Minibinder design against a diguanylate cyclase

A methionine on a beta strand was the landmark of this site on a diguanylate cyclase from a Rhodospirillaceae bacterium. Beside that strand ran a helix bearing small and polar side chains. All structures here were predicted, and computation, not measurement, decided whether a change helped, hurt or made no difference.

Target sequence: MACLEAGADDYLDKPLNTVELQLRIKAGKRLLNMEDMLREGAGTDISTGVVNDASFREFFRIVIAENVRENKNGALLYVQVTNHGETLAAYGFNPTESMMAGLANLLRKIARSSDLVARLSEHTFCILLQNTNWDKCLPVAEKIAAQAPNIAVMLDKGAISPIVDISATNFPQGSLNYLQILEEGERVPYSEVRMAHQNAESSGDGPAEVASAPPS

Starting binder: MFEYLYSEEFKEALRKRVHKIVKEYLAENGLPGIDPSVHVEPNEIWLELPDTETGQPFIFIIMFEESVDIDLDELRERIEEAIRAQIKIVKEKQ

The predicted pose of the binder on its target:
């Protein structure tokens, strides 16, 4: 927009780079507006206050387009609460949602301001990490794994804590669109990445890439 | 229905009371340097205890029945029970 205002020229007199720049500015402005809405609580999960699934999917669609255009990478860090169903059956909805809210609060504290925390389903959170890959987000996963057990919902009849499985997928992935990454993207468990990293440190070789892990 | 009776003044008074209870209990158990964060919500109280050795927070969510009647002696017992196990863990790491 500033280029158009500065030039006051019609479209035909501008170089092709100017048109492309305007399209990129418009896309970037849409991404920034969406981030502002999500950070202000619009499109959030009622129980946890993090971004809901529908709003996250729309935001991720925009992020993928931007990352492809700028040759940038990111990761989706999945945090699955494996005892959600058991807790729901034993203690009911309200204690289970408080457990999820406690975990969401932890995730927001671990996440940076540039990261986005979302709830994708009743039992799964996701952190959208930009400008990174699985190796670089390992410390985030380590904090979550170490701290999730320190969350306790104290009831008259006992206490419940989230039990979490952590995995991640890198993006972009070839020609996969945002839905294919969410549904079909290879999720590499935190335990596999940590083990590969530890082995590389012991041998003096650099960490093995996640892609060198067993395929499946 | 009783959720309509929770004024901001009542929530702040409850927060301060809980904070004092937690600080006193921590000091009695050899942990006077821990400063808890307390947040009051309808039907639950959130306690965050920083772990100064590891930097890992401990988060306790003390849930009450939907009744708004809060027995202060019961509240103290619930708070102490919530953090007692954690205090034991912290001391065992030392």
């Amino acid at each position: 927009m500033a280029c158009l205002e500065a030039g006051a020229d019609d479209y035909l007199d501008k170089p092709l780079n100017t048109v492309e720049l305007q399209l990129r500015i418009k896309a970037g402005k849409r991404l920034l507006n969406m981030e502002d809405m999500l950070r202000e609580g619009a499109g959030t999960d009622i129980s946890t206050g993090v971004v809901n699934d529908a709003s996250f999917r729309e935001f991720f669609r925009i992020v993928i387009a931007e990352n492809v255009r700028e040759n940038k990478n990111g990761a989706l860090l999945y945090v699955q609460v494996t005892n959600h169903g058991e807790t729901l059956a034993a203690y009911g909805f309200n204690p289970t949602e408080s457990m999820m809210a406690g975990l969401a609060n932890l995730l927001r504290k671990i996440a940076r301001s540039s990261d986005l925390v979302a709830r994708l389903s009743e039992h799964t959170f996701c952190i959208l990490l930009q400008n990174t890959n699985w190796d670089k987000c390992l410390p985030v996963a380590e904090k979550i794994a170490a701290q999730a057990p320190n969350i306790a919902v104290m009831l008259d009849k006992g206490a419940i804590s989230p039990i979490v499985d952590i995995s991640a997928t890198n993006f972009p992935q070839g020609s996969l669109n945002y839905l294919q990454i969410l549904e079909e993207g290879e999720r590499v468990p935190y335990s596999e990445v940590r083990m590969a990293h530890q082995n590389a440190e012991s041998s003096g070789d650099g960490p093995a890439e996640v892609a060198s892990a067993p395929p499946s | 229905m009783f959720e309509y009776l929770y004024s901001e003044e009542f929530k702040e008074a409850l927060r301060k009371r809980v904070h004092k209870i937690v600080k006193e209990y921590l000091a009695e158990n050899g942990l006077p340097g821990i400063d808890p964060s307390v947040h009051v919500e309808p039907n639950e109280i959130w306690l965050e205890l920083p772990d100064t050795e590891t930097g890992q927070p401990f988060i306790f969510i003390i849930m009450f029945e939907e009744s708004v009647d809060i027995d202060l002696d019961e509240l103290r017992e619930r708070i102490e029970e919530a953090i007692r196990a954690q205090i034991k863990i912290v001391k065992e790491k030392q």

The binder's third strand paired with the target's backbone at Asn150, Ala152 and Met154. Its second strand faced the target helix from Ser98 to Lys109, and its second helix lay against the Met154 side chain. Each round applied swaps to the parent, meaning the best binder so far.

Round 1 tried F58E+I61K, and the modelled interface deteriorated sharply. In the parent's third strand, Phe58 had rested on target Asn150, and Ile61 on target Ser98 and Val153. The variant could not be placed reliably. Burying charge along the paired strand was probably costly, though the two swaps were not separated.

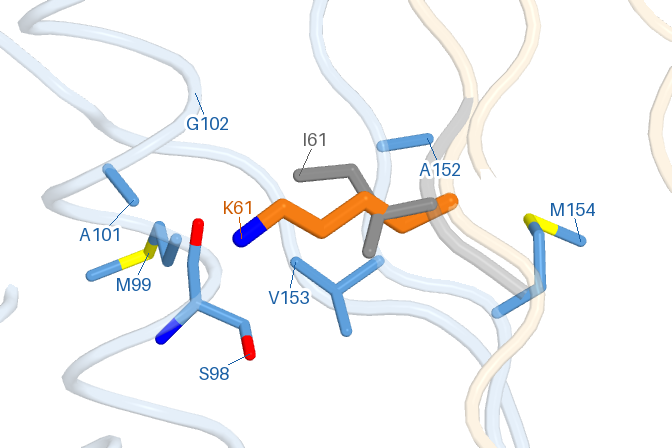
I61K overlaid on the parent's pose near target Ser98, Val153 and Met154, with the old side chain gray, the new one orange and target residues blue. Each close-up shows one of several predicted models, with close polar atoms joined by dashes; the text counts only contacts that most of the models share.

With P57I+V90K in round 2, the modelled interface improved. Binder Pro57 had only grazed the target, whereas Ile57 leaned on target Lys109 and made backbone hydrogen bonds to Gln147 and Asn150. Proline lacks an amide hydrogen and fits strands poorly, so replacing it may have helped the strand settle. In the binder's second helix, Lys90 just reached target Ala146 and Asn150, where valine had made no lasting contact. Both swaps were carried forward.

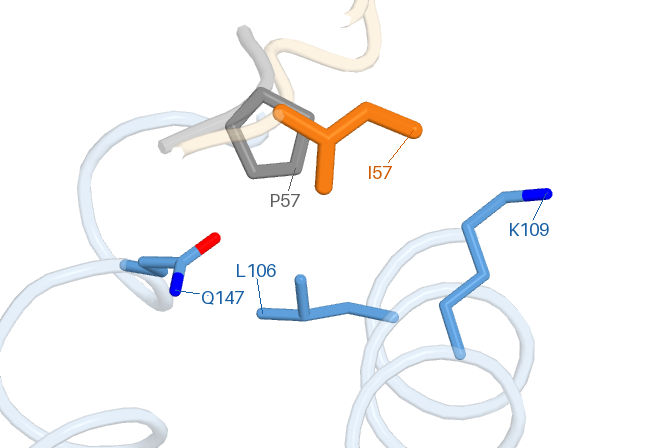
P57I beside target Leu106, Lys109 and Gln147.

Round 3 combined I57L+F58Q+I62W and brought a large deterioration in the modelled interface. These third-strand positions had touched target Lys109, Asn150 and Met154, respectively. No trustworthy arrangement emerged afterward. Losing two strand-favoring isoleucines and an aromatic ring may have spoiled the fit.

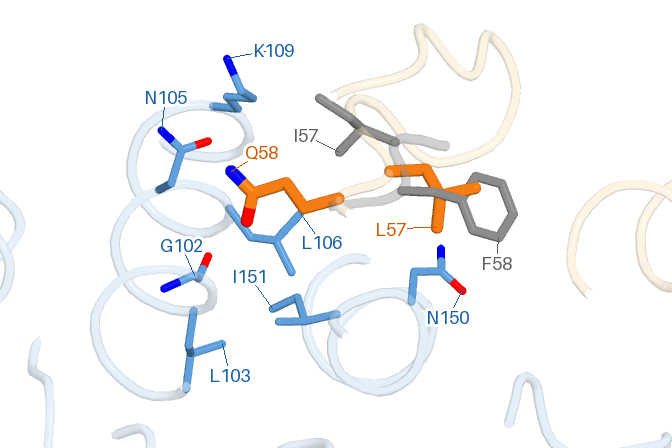
I57L+F58Q overlaid on the parent's pose near target Leu106, Lys109 and Asn150.

E48F, alone in round 4, improved the modelled interface. On the binder's second strand, Glu48 had formed a hydrogen bond with target Asn105 and a salt bridge with Lys109. Phe48 lay against both, and a shift brought binder Phe60 onto target Met154. A ring covering the amide and the lysine's hydrocarbon stem was apparently worth more than polar bonds that compete with water. This became the parent.

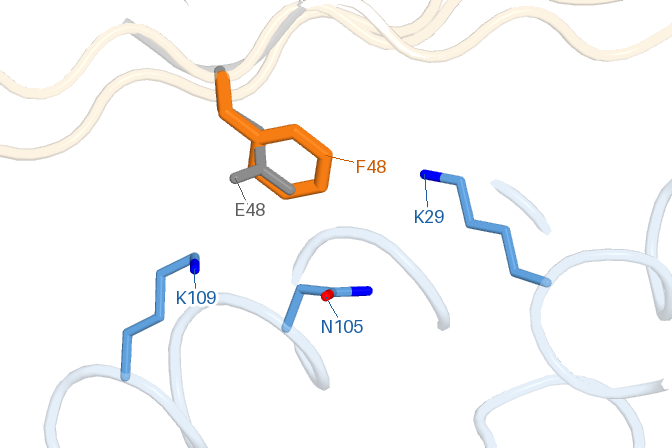
E48F near target Asn105 and Lys109, with the old binder overlaid on the new pose.

Round 5, M1S+A82T, left the modelled interface about the same. Binder position 1 stayed clear of the target, and Thr82 met target Met154 as alanine had, although binder Phe60 slipped off it. There seemed to be room for threonine but no reward, and the parent stayed.

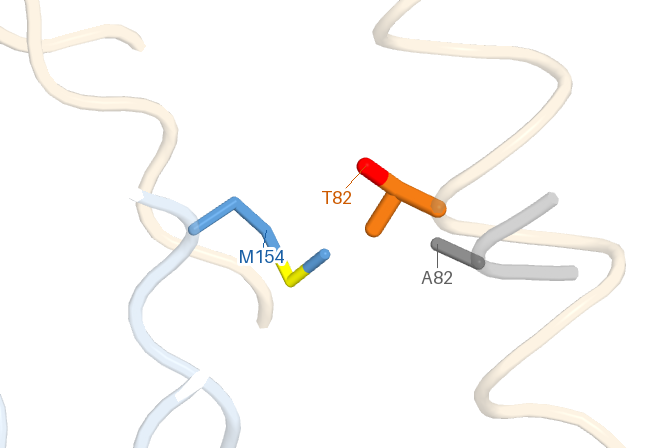
A82T beside target Met154.

The swaps in round 6 were N43Y+F58Q+F60W, and the modelled interface deteriorated greatly. The binder sat differently, with Tyr43, in a previously almost unengaged loop, reaching target Ile25 and Lys29. Binder Gln58 kept little of phenylalanine's contact with target Asn150, while binder position 60 moved from target Met154 to Asn150. The new contacts evidently did not repay the loss of the old arrangement.

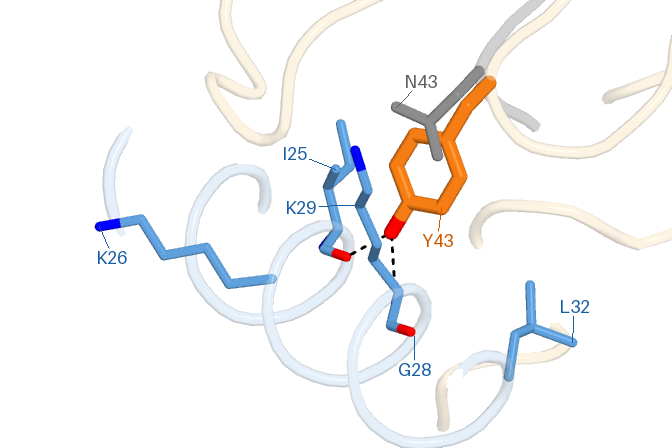
N43Y near target Ile25 and Lys29, with the old binder overlaid on the new pose.

In round 7, E3A+I59Q+A82G made the modelled interface deteriorate. Binder Gln59 preserved the backbone pairing but traded isoleucine's contacts with target Asn105 and Leu106 for Gly102 and Ile151. Binder Gly82 hardly reached target Met154, and position 3 touched nothing. A polar group at a greasy spot, or a helix-weakening glycine, could have been responsible.

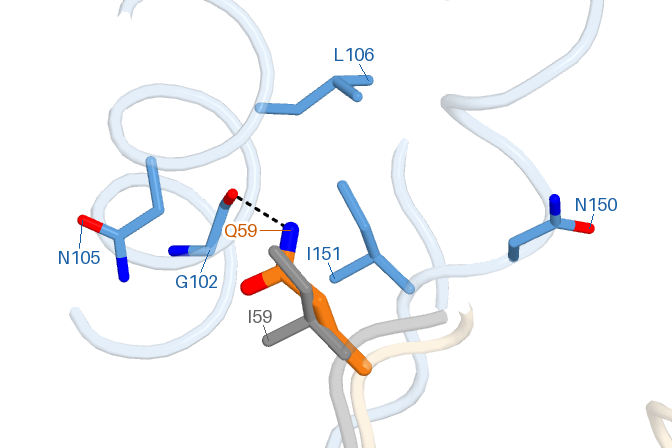
I59Q among target Gly102, Asn105, Leu106 and Ile151.

After Q56D+L72P in round 8, the modelled interface was essentially unchanged. Binder Gln56 had touched target Gln147 and hydrogen-bonded to Asn150, whereas Asp56 bonded to Gln147, perhaps an even exchange. Position 72, in the binder's second helix, remained off the target. Neither swap was kept.

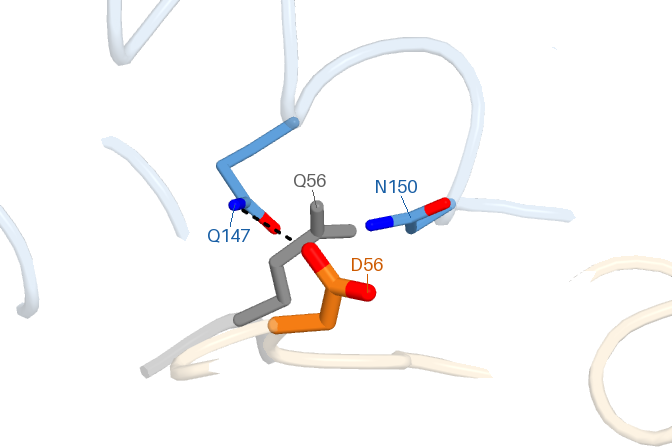
Q56D beside target Gln147 and Asn150.

Round 9 tested F48L alone, and the modelled interface deteriorated severely. Binder Leu48 lost the ring's hold on target Asn105 and Lys109, and the binder adopted another orientation. Since glutamate had also reached both residues, hydrophobicity alone seemed insufficient here, and reach and shape probably mattered.

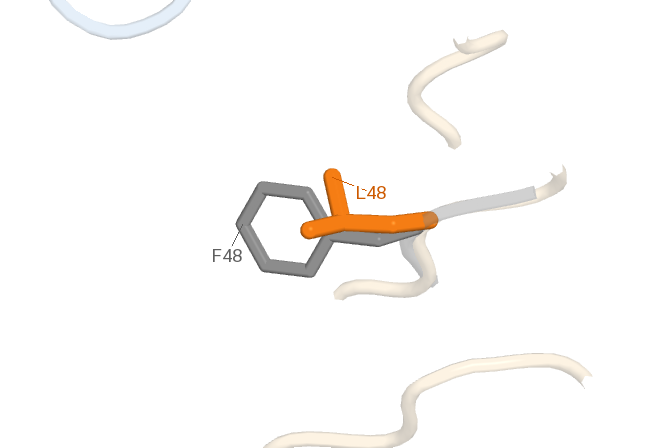
F48L with the old binder overlaid on the new pose and no target residue close enough to draw.

L5M in round 10 made no appreciable difference to the modelled interface. Neither side chain at this binder loop position engaged the target, and the parent was retained.

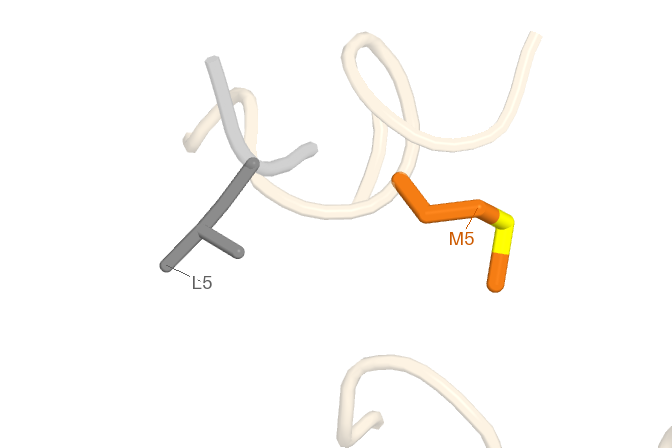
L5M with the old binder overlaid on the new pose and no target residue in range.

Round 11 introduced K11T+G55E+M63I, and the modelled interface deteriorated markedly. Binder Met63 had stretched across target Asn94, Pro95, Val153 and Leu155. In a rearranged complex, Ile63 instead took the contacts formerly made by binder Ile61, including target Ser98 and Val153. This suggested that the strand had slipped out of register, possibly for want of methionine's length. Binder Glu55 lost glycine's faint contact with target Gln147, and position 11 stayed uninvolved.

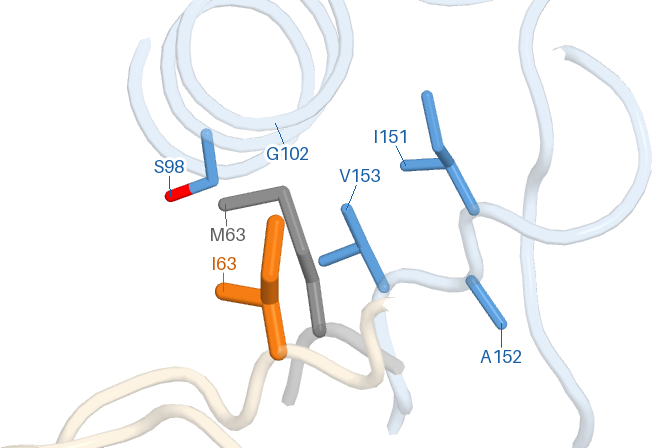
M63I near target Ser98, Ala152 and Val153, with the old binder overlaid on the new pose.

Under E3D+F58Y in round 12, the modelled interface held level, and neither swap was adopted. Binder loop position 3 still had no stable partner. Binder Tyr58 covered target Asn150 as phenylalanine had, suggesting that either ring would serve.

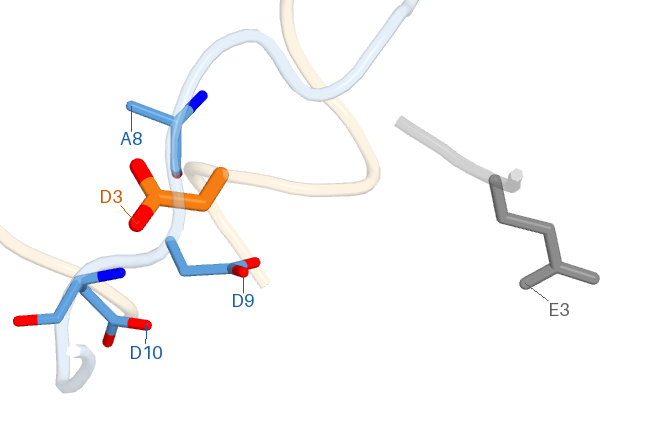
E3D with target Ala8, Asp9 and Asp10, the old binder overlaid on the new pose.

Round 13 made the single swap G55N, with no real change in the modelled interface. Like glycine, the asparagine on the binder's third strand only brushed target Gln147. Binder Gln86 settled against target Ala152 without evident benefit, so the parent stood.

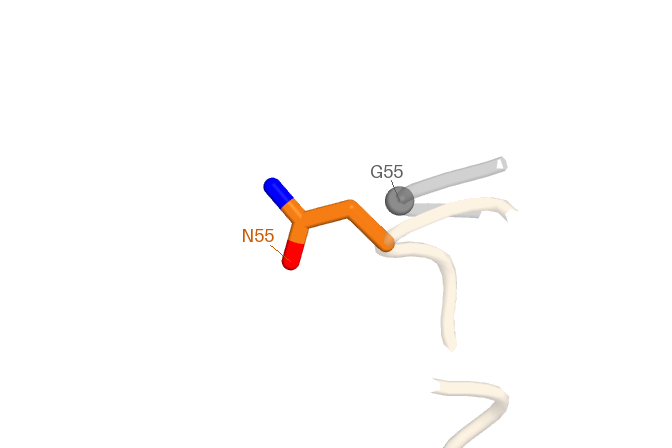
G55N, with no target residue near enough to draw.

Q56Y+I61V followed in round 14, and the modelled interface deteriorated. Binder Tyr56 lay on target Ala146 and Gln147 but gave up glutamine's hydrogen bond to Asn150. Binder Val61, one carbon smaller than isoleucine, retained the backbone pairing and target Val153 but no longer reached Ser98. Either loss could have contributed.

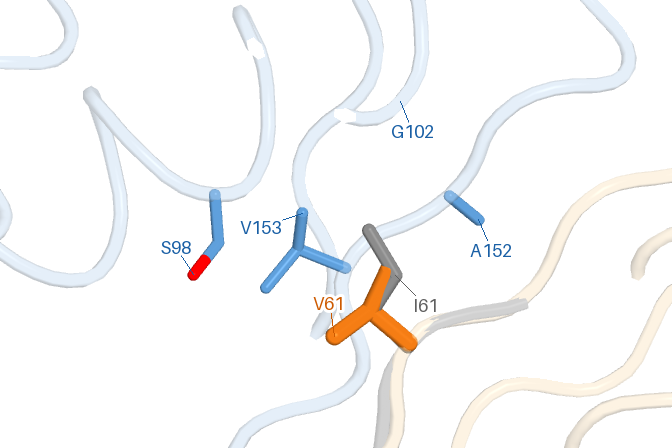
I61V among target Ser98, Gly102, Ala152 and Val153.

For E3V+E44D+R78Y in round 15, the modelled interface showed a steep deterioration. From the binder's second helix, Arg78 had bonded to the backbone of target Met154 and formed a salt bridge with Asp156. The uncharged Tyr78 met target Asn150 and Ala152 in a different orientation. Binder Asp44 lacked the longer glutamate's hydrogen bond to target Ser98, while position 3 remained free. The lost polar links may have helped align the binder.

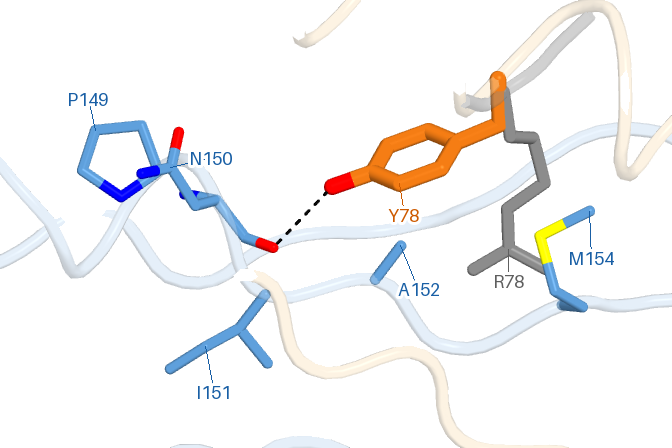
R78Y near target Asn150, Ala152 and Met154, with the old binder overlaid on the new pose.

Round 16, Y4D+E41Y+N43G, left the modelled interface much as it was. Binder positions 4 and 41 had no persistent contacts before or after, and loop residue Gly43 lost only a glancing touch on target Gln22. The swaps were dropped.

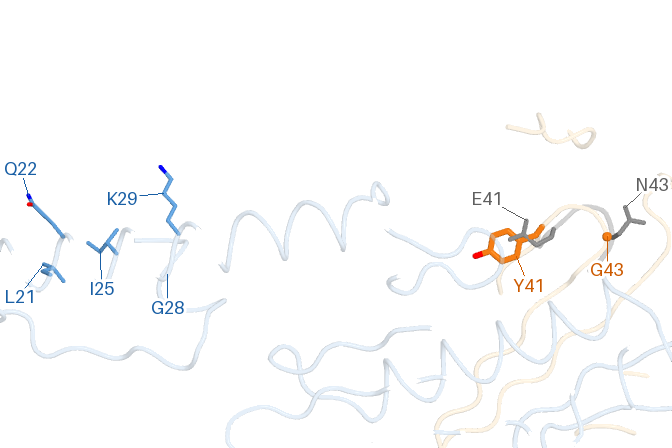
E41Y+N43G with target Gln22, Ile25 and Lys29.

Round 17 applied Q56D+A85E+Q86R, and the modelled interface improved. In the binder's second helix, Gln86 had skimmed target Pro149, whereas Arg86 lay against Ala152, and position 85 stayed out of contact. Binder Asp56 drew back from target Gln147 and Asn150, while binder Gly55 gained a backbone hydrogen bond to Gln147. Both Q56D and an Ala152 contact had appeared earlier without a gain, so the contacts did not single out a cause. All three swaps entered the parent.

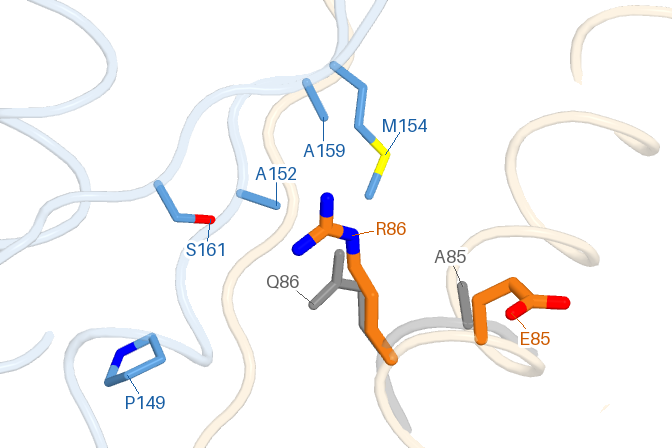
A85E+Q86R with target Pro149, Ala152 and Met154.

With F58M+I61M+R78E in round 18, the modelled interface deteriorated. Binder Met58 still touched target Asn150, and binder Met61 kept target Val153 while exchanging Ser98 for Gly102. Binder Glu78 lost arginine's bonds to target Met154 and Asp156. Reversing the charge near that aspartate was a plausible cause, though it was not tested alone.

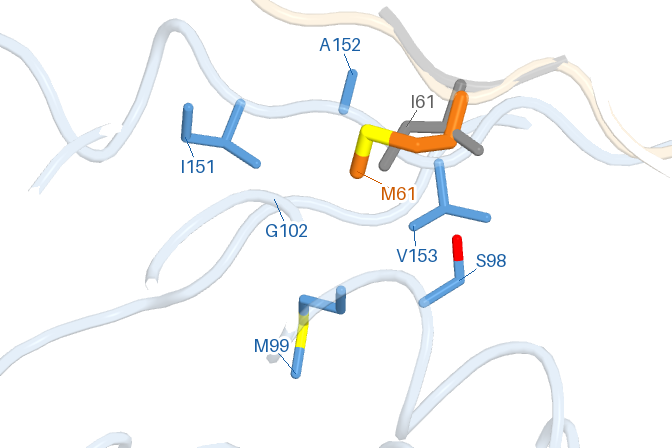
I61M among target Ser98, Gly102 and Val153.

The best design came from round 17 and carried E48F+Q56D+P57I+A85E+Q86R+V90K. Its modelled interface was confidently predicted and greatly improved over the start.

Final binder: MFEYLYSEEFKEALRKRVHKIVKEYLAENGLPGIDPSVHVEPNEIWLFLPDTETGDIFIFIIMFEESVDIDLDELRERIEEAIRERIKIKKEKQ

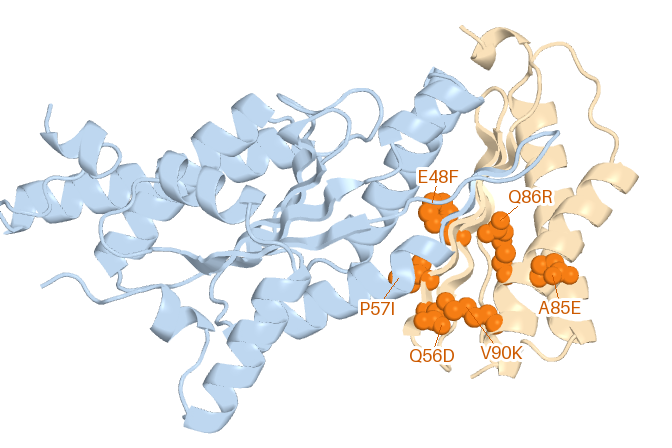
The whole final complex, with the target pale blue, the binder pale orange and side chains that differ from the start as orange spheres.

Overall, the predictions favored a binder strand paired with target Asn150, Ala152 and Met154, with Ile57, Ile59, Ile61 and a long Met63 forming a nonpolar row toward the target helix. They favored phenylalanine at binder position 48, over target Asn105 and Lys109, the only gain isolated by a single swap. An aromatic ring at binder position 58 suited target Asn150. In the best model, binder Phe60, Ile62 and a small Ala82 surrounded target Met154, while binder Arg78 and Glu44 supplied polar links to target Asp156 and Ser98.

The predictions disfavored leucine at binder position 48. On the less certain evidence of combined swaps, they also argued against polar or charged residues at 58, 59 and 61, shorter side chains at 61 and 63, and loss of the positive charge at 78.